# Reading an Interface: Helix Substitutions Against a LysR-Family Regulator

The target is a putative LysR-family regulatory protein from Tistrella, and the sequence shown may be one domain of it. Proteins of this family typically bind DNA and control transcription.

Target sequence: MDLSFRHIRYFVAAAEAGSVTGAAALVGVSQSAVTEAIKSIEHQLGVPLLQRHPRGVSLTHEGHQFLRHAHAMIEALTAAGRTLSAAGRKLTGRLGLGVSPMVAGYFLADLLARFRRTFPGVEVAPSEDRRPFIEQLLINGELDVAILIVSEIEEKAALAHEVLARSQNRLWLPPNHRFLKRDRVTLFDVCEEPLIVLSADDYGDALARIFRRAGLTPRVLFETGSVEAVRSMVATGAGIAIAPDLAYRPWSLEGDRLEVRAIADPLPALDVGVVWRRGLERMPAVEHFLQSCRQGQRPGHRAGEMTA

The starting design is a 64-residue minibinder.

Starting sequence: SKKKFDKFFKEILREAMEEIMERYMKELKENGVDDEEIKEAKEEFEEVYEKAERLFEEAMEEFD

Predicted starting complex, target first:
Amino acid sequence: MDLSFRHIRYFVAAAEAGSVTGAAALVGVSQSAVTEAIKSIEHQLGVPLLQRHPRGVSLTHEGHQFLRHAHAMIEALTAAGRTLSAAGRKLTGRLGLGVSPMVAGYFLADLLARFRRTFPGVEVAPSEDRRPFIEQLLINGELDVAILIVSEIEEKAALAHEVLARSQNRLWLPPNHRFLKRDRVTLFDVCEEPLIVLSADDYGDALARIFRRAGLTPRVLFETGSVEAVRSMVATGAGIAIAPDLAYRPWSLEGDRLEVRAIADPLPALDVGVVWRRGLERMPAVEHFLQSCRQGQRPGHRAGEMTA
Amino acid sequence: SKKKFDKFFKEILREAMEEIMERYMKELKENGVDDEEIKEAKEEFEEVYEKAERLFEEAMEEFD
């Protein structure tokens, strides 16, 4: 039939308010909409449900019976709505998110916390992997978005990106290191010391290219994908490191201090960005995620909290 | 009268739940939920509908 739950709501409002005027106010519609809805129900059922008086409206005998049915239906729908809200939190969608190791460790947490607060019904499924694998998962649709070091993206025709943070690369030193007392420290000077190489997120290969272009061969003591291993080894004096400000913290997990300073040679910045597949209409969850990322670009952004 | 009202309200309840389901499914698609998850959501919604229908019937048994 052409009657709906809306008609039932209008009837109930009129019965409870004792007037069409009061009903219209309660349900946020015109008095004529309430009147028409009630008349439609009465016509469909072939019985009067309300009587009109100078002071308002009252229920007929059949109106009282109808009102009991209406309340039972409203209670059932209300219970269903509560169940649906709970199920909705479980079933509102899934966002496949790829991240590289350095992004996972030093960029992701605050961003993801903000996104989850805004969209608590979206299941974010983060997975950490090497950049080339994440690029392929984006292209074949197994991931929806990624956060990566975007300067190293290879699939530029297939993938789009937006830079979220720029991170300078600086020299990490133990306290009291002789380079802290110098006016300038160059890549040539760095070659005089044992170097701890960070390999995460293609960083080691990028550094190798920088030294090779300068005609220099560093004294590599140790190469590791662990930023925390780099921090701890530098802080205890095992060597020095070149590392991005994204990952810089002045204290190791052991509580040892490290210092940072600029390198005189120009080093390319390390750009953290959000990455997605070109040429497809973006799903609403992806758009919301991108918006959350943009909100994180404000000055004092956590991943770039290093004032550079 | 009771039978007539019971039939009338069961039809309205079914139609209201179908409208809610359609709106919910549309919202899921707009938020990027894939077809398999939408199928699962639809099945769970059918259970919600059955629960609503049982609650209505139980309430109406008190008026017999």

The binder has two helices joined by a short loop, and both lie against helices of the target. At one end, the binder's K4, F5 and F8 sit near the target's L45 and F66. In the middle, the binder's F9, I12, L13 and F56 surround the target's M73. At the far end, the binder's Y24 and F45 reach the target's L84, and its A41 reaches L91. Most of this surface is nonpolar, with the target's H69 as a polar landmark.

Structures and outcomes alike are computed, not measured: every verdict on binding here comes from a model's estimate of the interface. Each mutant is compared with the incumbent, the best design at that point, and replaces it only by scoring above it.

## 1. F9N and E30K

Q: In the starting design, the binder's F9 lies against the target's I8, F66, H69, A70 and M73, while its E30 has no lasting contact with the target. What happens when F9 becomes asparagine and E30 becomes lysine?

A: The mutant scores below the incumbent, so the starting design stays. N9 forms an H-bond to the target's H69 and still meets M73, but its contacts with I8, F66 and A70 are gone. K30 finds no lasting partner either. A likely reason is that small, polar asparagine covers this nonpolar patch less well than phenylalanine.

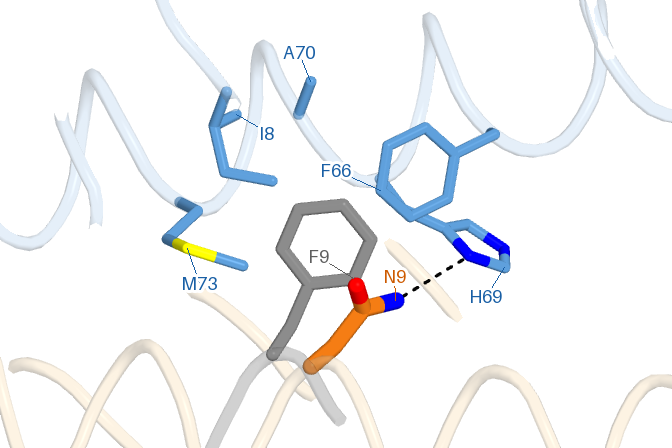
Close-up of F9N, with the old side chain in gray, the new one in orange, and the target's I8, F66, H69, A70 and M73 in blue. Throughout, dashed lines are the polar contacts of just the one model drawn; the description keeps to bonds found in a majority of the models.

## 2. F8M and Y24F

Q: The binder's F8 touches the target's L3, I8, Q44, L45 and F66, and its Y24 rests on L84. Methionine replaces the first and phenylalanine the second. Does the pair help?

A: It scores above the incumbent, and this mutant becomes the new one. M8 keeps every contact of F8 except I8. F24 holds L84 and adds the target's A87 and G88, while the binder's E27 gains a salt bridge with the target's R94. Losing tyrosine's polar hydroxyl may suit the nonpolar surroundings of position 24, though the two substitutions are not tested apart.

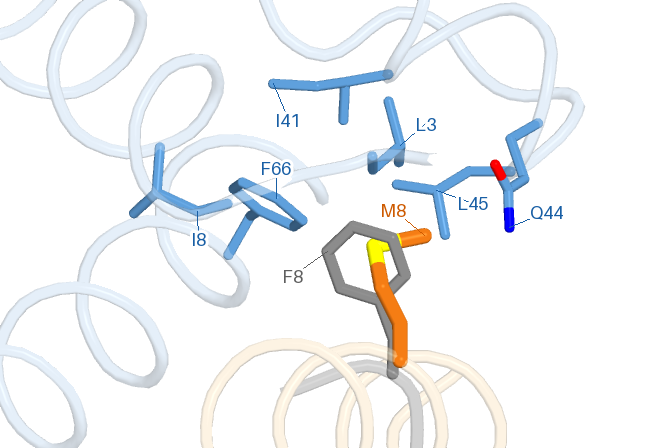
Close-up of F8M beside the target's L3, I8, I41, Q44, L45 and F66.

## 3. E37Y and E44G

Q: Early in the second helix, the binder's E37 leans on the target's L91, and E44 makes only a marginal contact with A87. How does a mutant with tyrosine at 37 and glycine at 44 compare?

A: This one scores below the incumbent, which is kept. Y37 now meets the target's F119 and H288, residues outside the incumbent's site, and G44 has no lasting contact. The binder's E27 also loses its salt bridge with the target's R94. Losing that pairing of opposite charges may contribute, but the contacts do not show which substitution matters more.

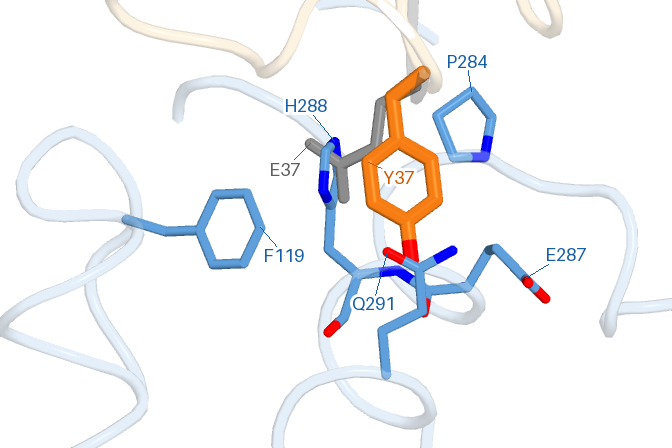
Close-up of E37Y, with the old binder laid onto the new pose, near the target's F119, P284, E287, H288 and Q291.

## 4. F5Y and F9P

Q: Two neighbors on the first helix change together. The binder's F5 touches the target's L45, Q65, F66 and H69, and F9 again covers I8, F66, H69, A70 and M73. What do tyrosine at 5 and proline at 9 do?

A: The mutant scores far below the incumbent, which remains in place. The model does not settle on a trustworthy placement for this binder, so no new contacts can be read for Y5 or P9. Proline is a poor fit for the middle of a helix, which may be part of the trouble, but the pairing leaves the share of F5Y unknown.

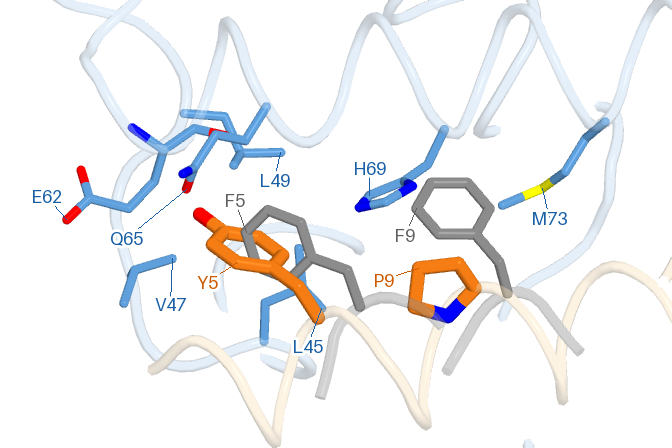
Close-up of F5Y and F9P near the target's L45, V47, L49, E62, Q65, H69 and M73.

## 5. L28H and L55W

Q: Toward the end of the first helix, the binder's L28 sits against the target's L91. On the second helix, L55 only grazes A76 and A79. Where does the mutant land with histidine at 28 and tryptophan at 55?

A: Far below the incumbent, which carries on unchanged. H28 has no lasting contact with the target, and W55 does no more than graze A79. Nearby, the binder's E27 loses its salt bridge with R94, N31 its contact with T92, and V48 its contact with L84. Histidine is more polar than leucine, which probably suits a leucine partner less well, although L55W may share the blame.

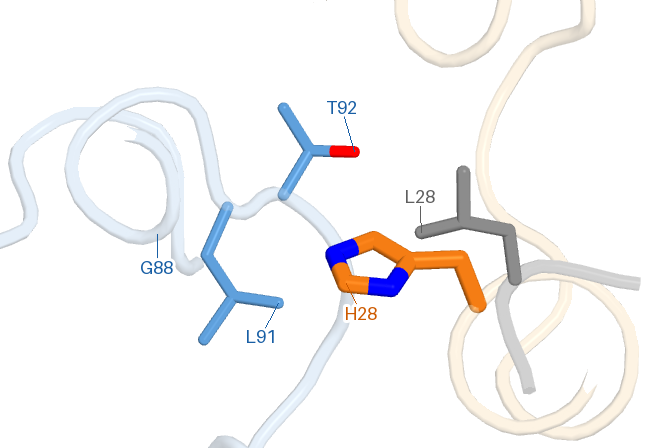
Close-up of L28H near the target's G88, L91 and T92.

## 6. F24W and E44I

Q: The binder's F24, carried forward from the second trial, touches the target's L84, A87 and G88. E44 still has only a marginal contact with A87. What follows from tryptophan at 24 and isoleucine at 44?

A: A large gain: the mutant scores far above the incumbent and takes its place. W24 keeps all three contacts, adds the target's L91, and forms an H-bond to the backbone of L84. I44 now sits firmly against A87, and the binder's L28 gains G88. Both substitutions place more nonpolar surface against a mostly nonpolar stretch, a plausible reason for the gain, but this trial cannot divide the credit.

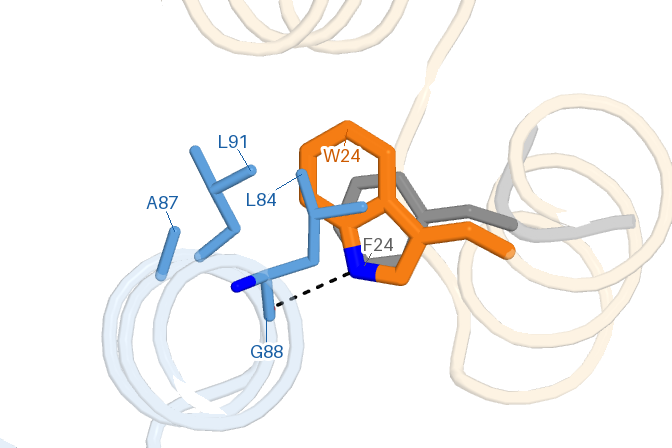
Close-up of F24W near the target's L84, A87, G88 and L91.

## 7. F56L and A59H

Q: On the second helix, the binder's F56 lies against the target's H69, A72 and M73, and A59 lightly meets A72. How do leucine at 56 and histidine at 59 fare?

A: The mutant scores level with the incumbent, which therefore stays. L56 keeps A72 and M73 but gives up H69, while H59 gains a fuller contact with A72. Elsewhere, the binder's E11 reaches the target's M1, and D6 loses its H-bond to H69. Leucine is still nonpolar, which may be why it serves here.

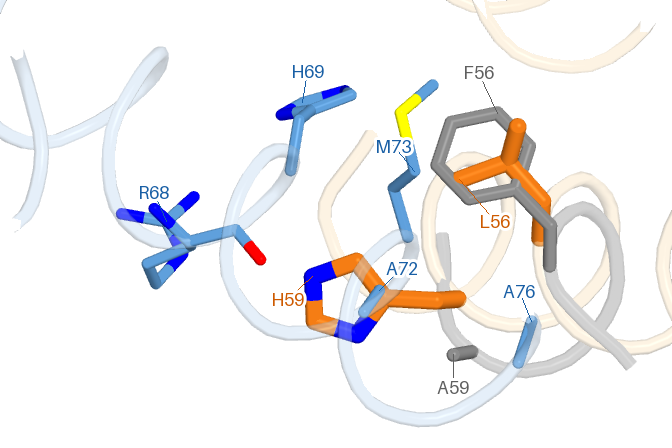
Close-up of F56L and A59H near the target's R68, H69, A72, M73 and A76.

## 8. L28D and F56M

Q: The binder's L28 now touches the target's G88 and L91, and F56 touches H69, A72 and M73. If aspartate takes position 28 and methionine position 56, what changes?

A: The mutant scores far below the incumbent, and the incumbent holds. D28 forms a salt bridge with the target's R89, M56 keeps A72 and M73, and the whole binder shifts. In the new pose, W24 loses both its H-bond to the backbone of L84 and its contact with A87. A charged side chain probably fits poorly where leucine met G88 and L91, though F56M is not ruled out as a cause.

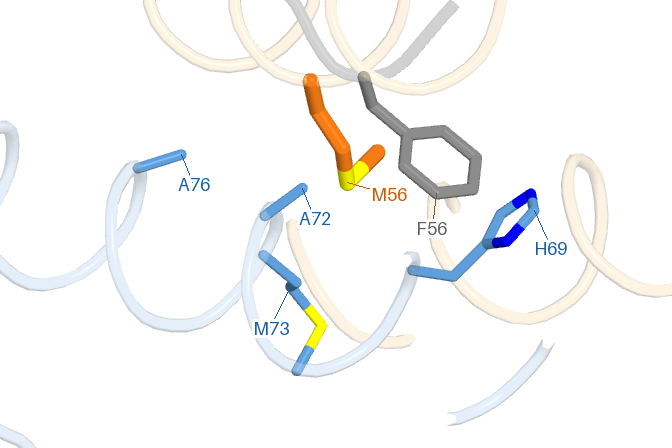
Close-up of F56M near the target's H69, A72, M73 and A76.

## 9. I12Y and F56Y

Q: The binder's I12 nestles among the target's L3, S4, F5, I8 and M73, while F56 covers H69, A72 and M73. Both become tyrosine. Is the extra size and polarity useful?

A: Not by this prediction: the mutant scores below the incumbent, which is retained. Y12 keeps only I8 of its five partners. Y56 holds all of its contacts and adds an H-bond to H69, while D6 loses its own H-bond to that residue. The bulkier side chain at 12 may not fit the space isoleucine filled, but the two tyrosines are tested only together.

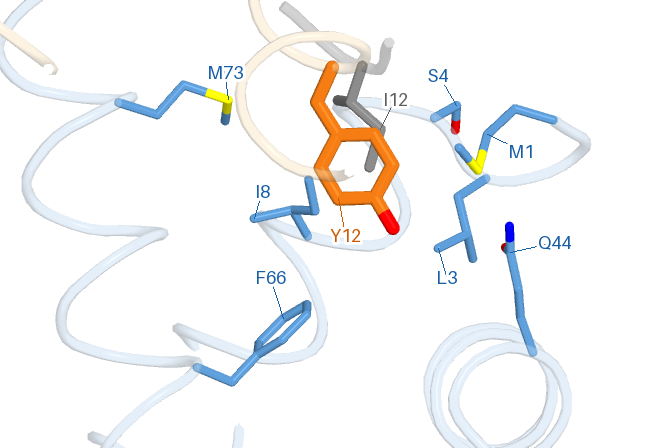
Close-up of I12Y near the target's M1, L3, S4, I8, Q44, F66 and M73.

## 10. D6E and I12R

Q: The binder's D6 forms an H-bond to the target's H69, and I12 occupies the same cluster of L3, S4, F5, I8 and M73. What do glutamate at 6 and arginine at 12 do to the design?

A: They leave it far below the incumbent, which continues. E6 only brushes H69, and R12 retains just L3 and M73. The binder's F5, M8 and F56 each lose a contact as well. Placing a positive charge in a largely nonpolar cluster is a likely cost, though D6E may add to it.

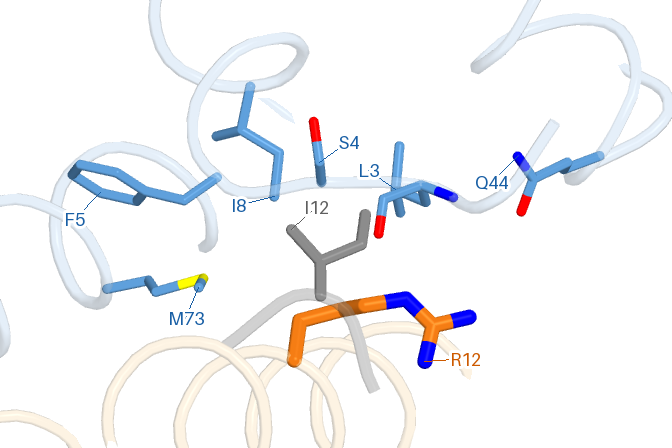
Close-up of I12R near the target's L3, S4, F5, I8, Q44 and M73.

## 11. F5I and F63L

Q: The binder's F5 touches the target's L45, E62, Q65, F66 and H69, and near the end of the second helix F63 lies on R68. Can isoleucine at 5 and leucine at 63 do the same work?

A: Nearly so, it seems, as the mutant and the incumbent score about the same, and the incumbent stays. I5 loses only E62, and L63 keeps R68. Both replacements remain nonpolar, which probably preserves most of what the larger rings provide.

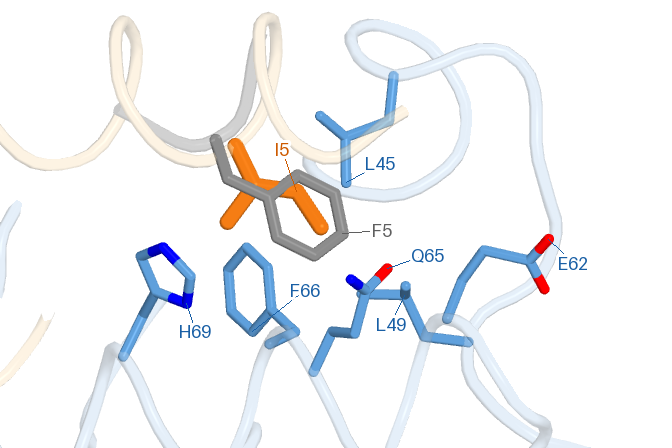
Close-up of F5I near the target's L45, L49, E62, Q65, F66 and H69.

## 12. E15L and E37S

Q: Two glutamates at the edge of the interface change here. The binder's E15 has a faint contact with the target's L3, and E37 a faint one with L91. Does it matter if they become leucine and serine?

A: Hardly: the score is about the same, and the incumbent is kept. L15 and S37 make the same faint contacts as before, although the binder's V33 loses L91. Side chains that contribute so little contact probably have little to lose.

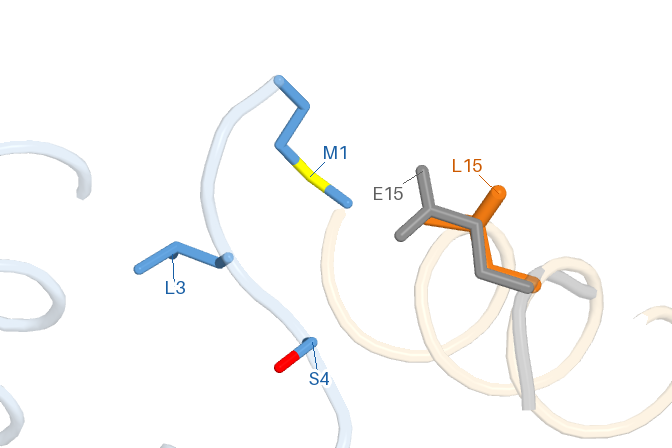
Close-up of E15L near the target's M1, L3 and S4.

## 13. F9L and I20M

Q: The binder's F9 spans the target's I8, F66, H69, A70 and M73, while I20 lightly meets L77 and L84. What is the effect of leucine at 9 and methionine at 20?

A: No clear difference appears; the mutant matches the incumbent, which stays. L9 keeps F66, H69 and M73 but gives up I8 and A70. M20 sits more fully against L77 and L84 and adds A80 and G81. The contacts gained at 20 may offset those lost at 9.

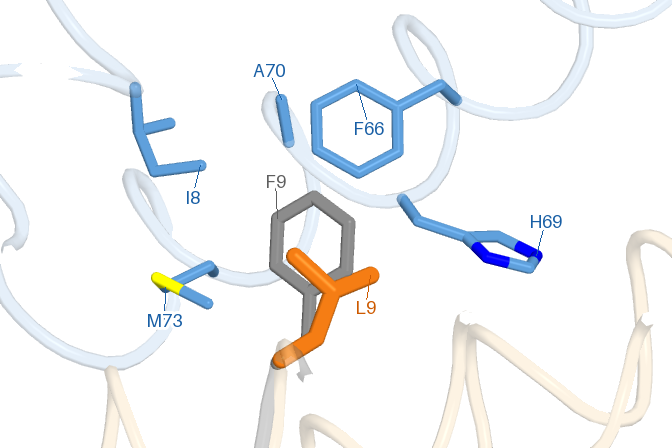
Close-up of F9L near the target's I8, F66, H69, A70 and M73.

## 14. W24F and M60F

Q: The binder's W24 touches the target's L84, A87, G88 and L91 and forms an H-bond to the backbone of L84. M60 rests on H69. What happens when both become phenylalanine?

A: The mutant falls far below the incumbent, which stands. F24 keeps only L84 and has no H-bond, while F60 holds H69 and gains A72. The smaller, nonpolar ring at 24 probably cannot replace what tryptophan supplies, though M60F changes at the same time.

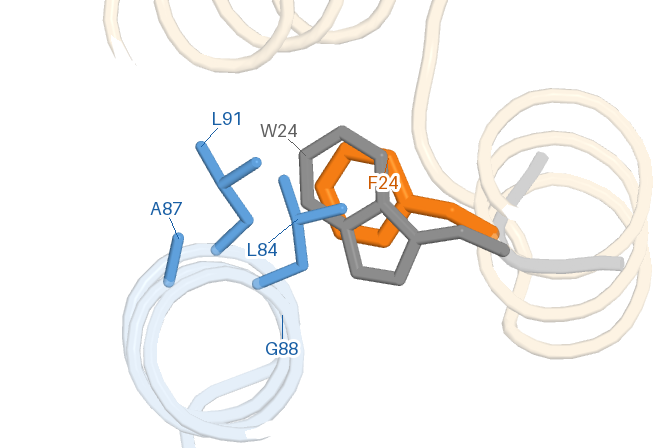
Close-up of W24F near the target's L84, A87, G88 and L91.

## The design that stands at the end

The overall best is the mutant from the sixth trial. It differs from the start by F8M, Y24W and E44I, and it scores far above it.

Final sequence: SKKKFDKMFKEILREAMEEIMERWMKELKENGVDDEEIKEAKEIFEEVYEKAERLFEEAMEEFD

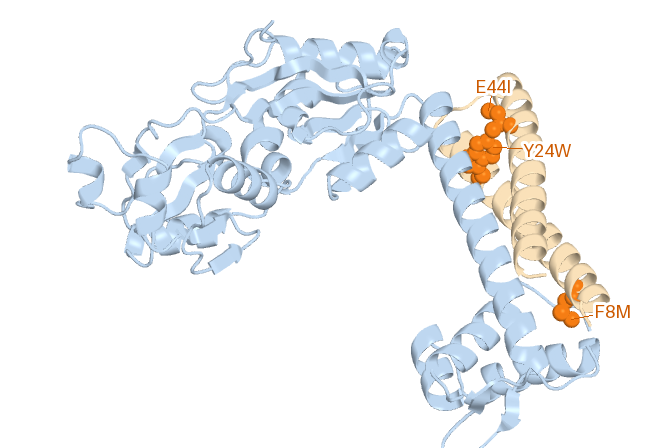
The whole final complex, with the target in pale blue, the binder in pale orange, and the side chains that differ from the start as orange spheres.

## What this target wants from a binder

The predictions favor a nonpolar strip along the binder's first helix, supported by the second. Position 24 has the strongest case for a particular residue. The mutant that gains tryptophan there rises far, and the one that returns to phenylalanine falls far, although each carries a second substitution. Tryptophan offers both broad contact and an H-bond to the backbone of the target's L84.

Position 28 appears to want leucine against the target's G88 and L91, since mutants with histidine or aspartate there score far lower. Position 12 favors isoleucine; tyrosine and arginine both appear in weaker mutants. All four of those mutants carry another change, so the lesson is likely rather than settled.

Positions 5, 9 and 56 need nonpolar cover but seem more flexible. Isoleucine at 5, leucine at 9 and leucine at 56 each appear in mutants that hold level. Methionine at 8 and isoleucine at 44 belong to the best design, but their separate contributions are unknown. The H-bond from D6 to the target's H69 looks dispensable, as two mutants lose it without a drop in score.

What the predictions advise against is polar or charged side chains in the nonpolar strip, and proline within the helix. A new H-bond or salt bridge does not reliably repay lost nonpolar contact: N9 and D28 each gain one, and both mutants score lower.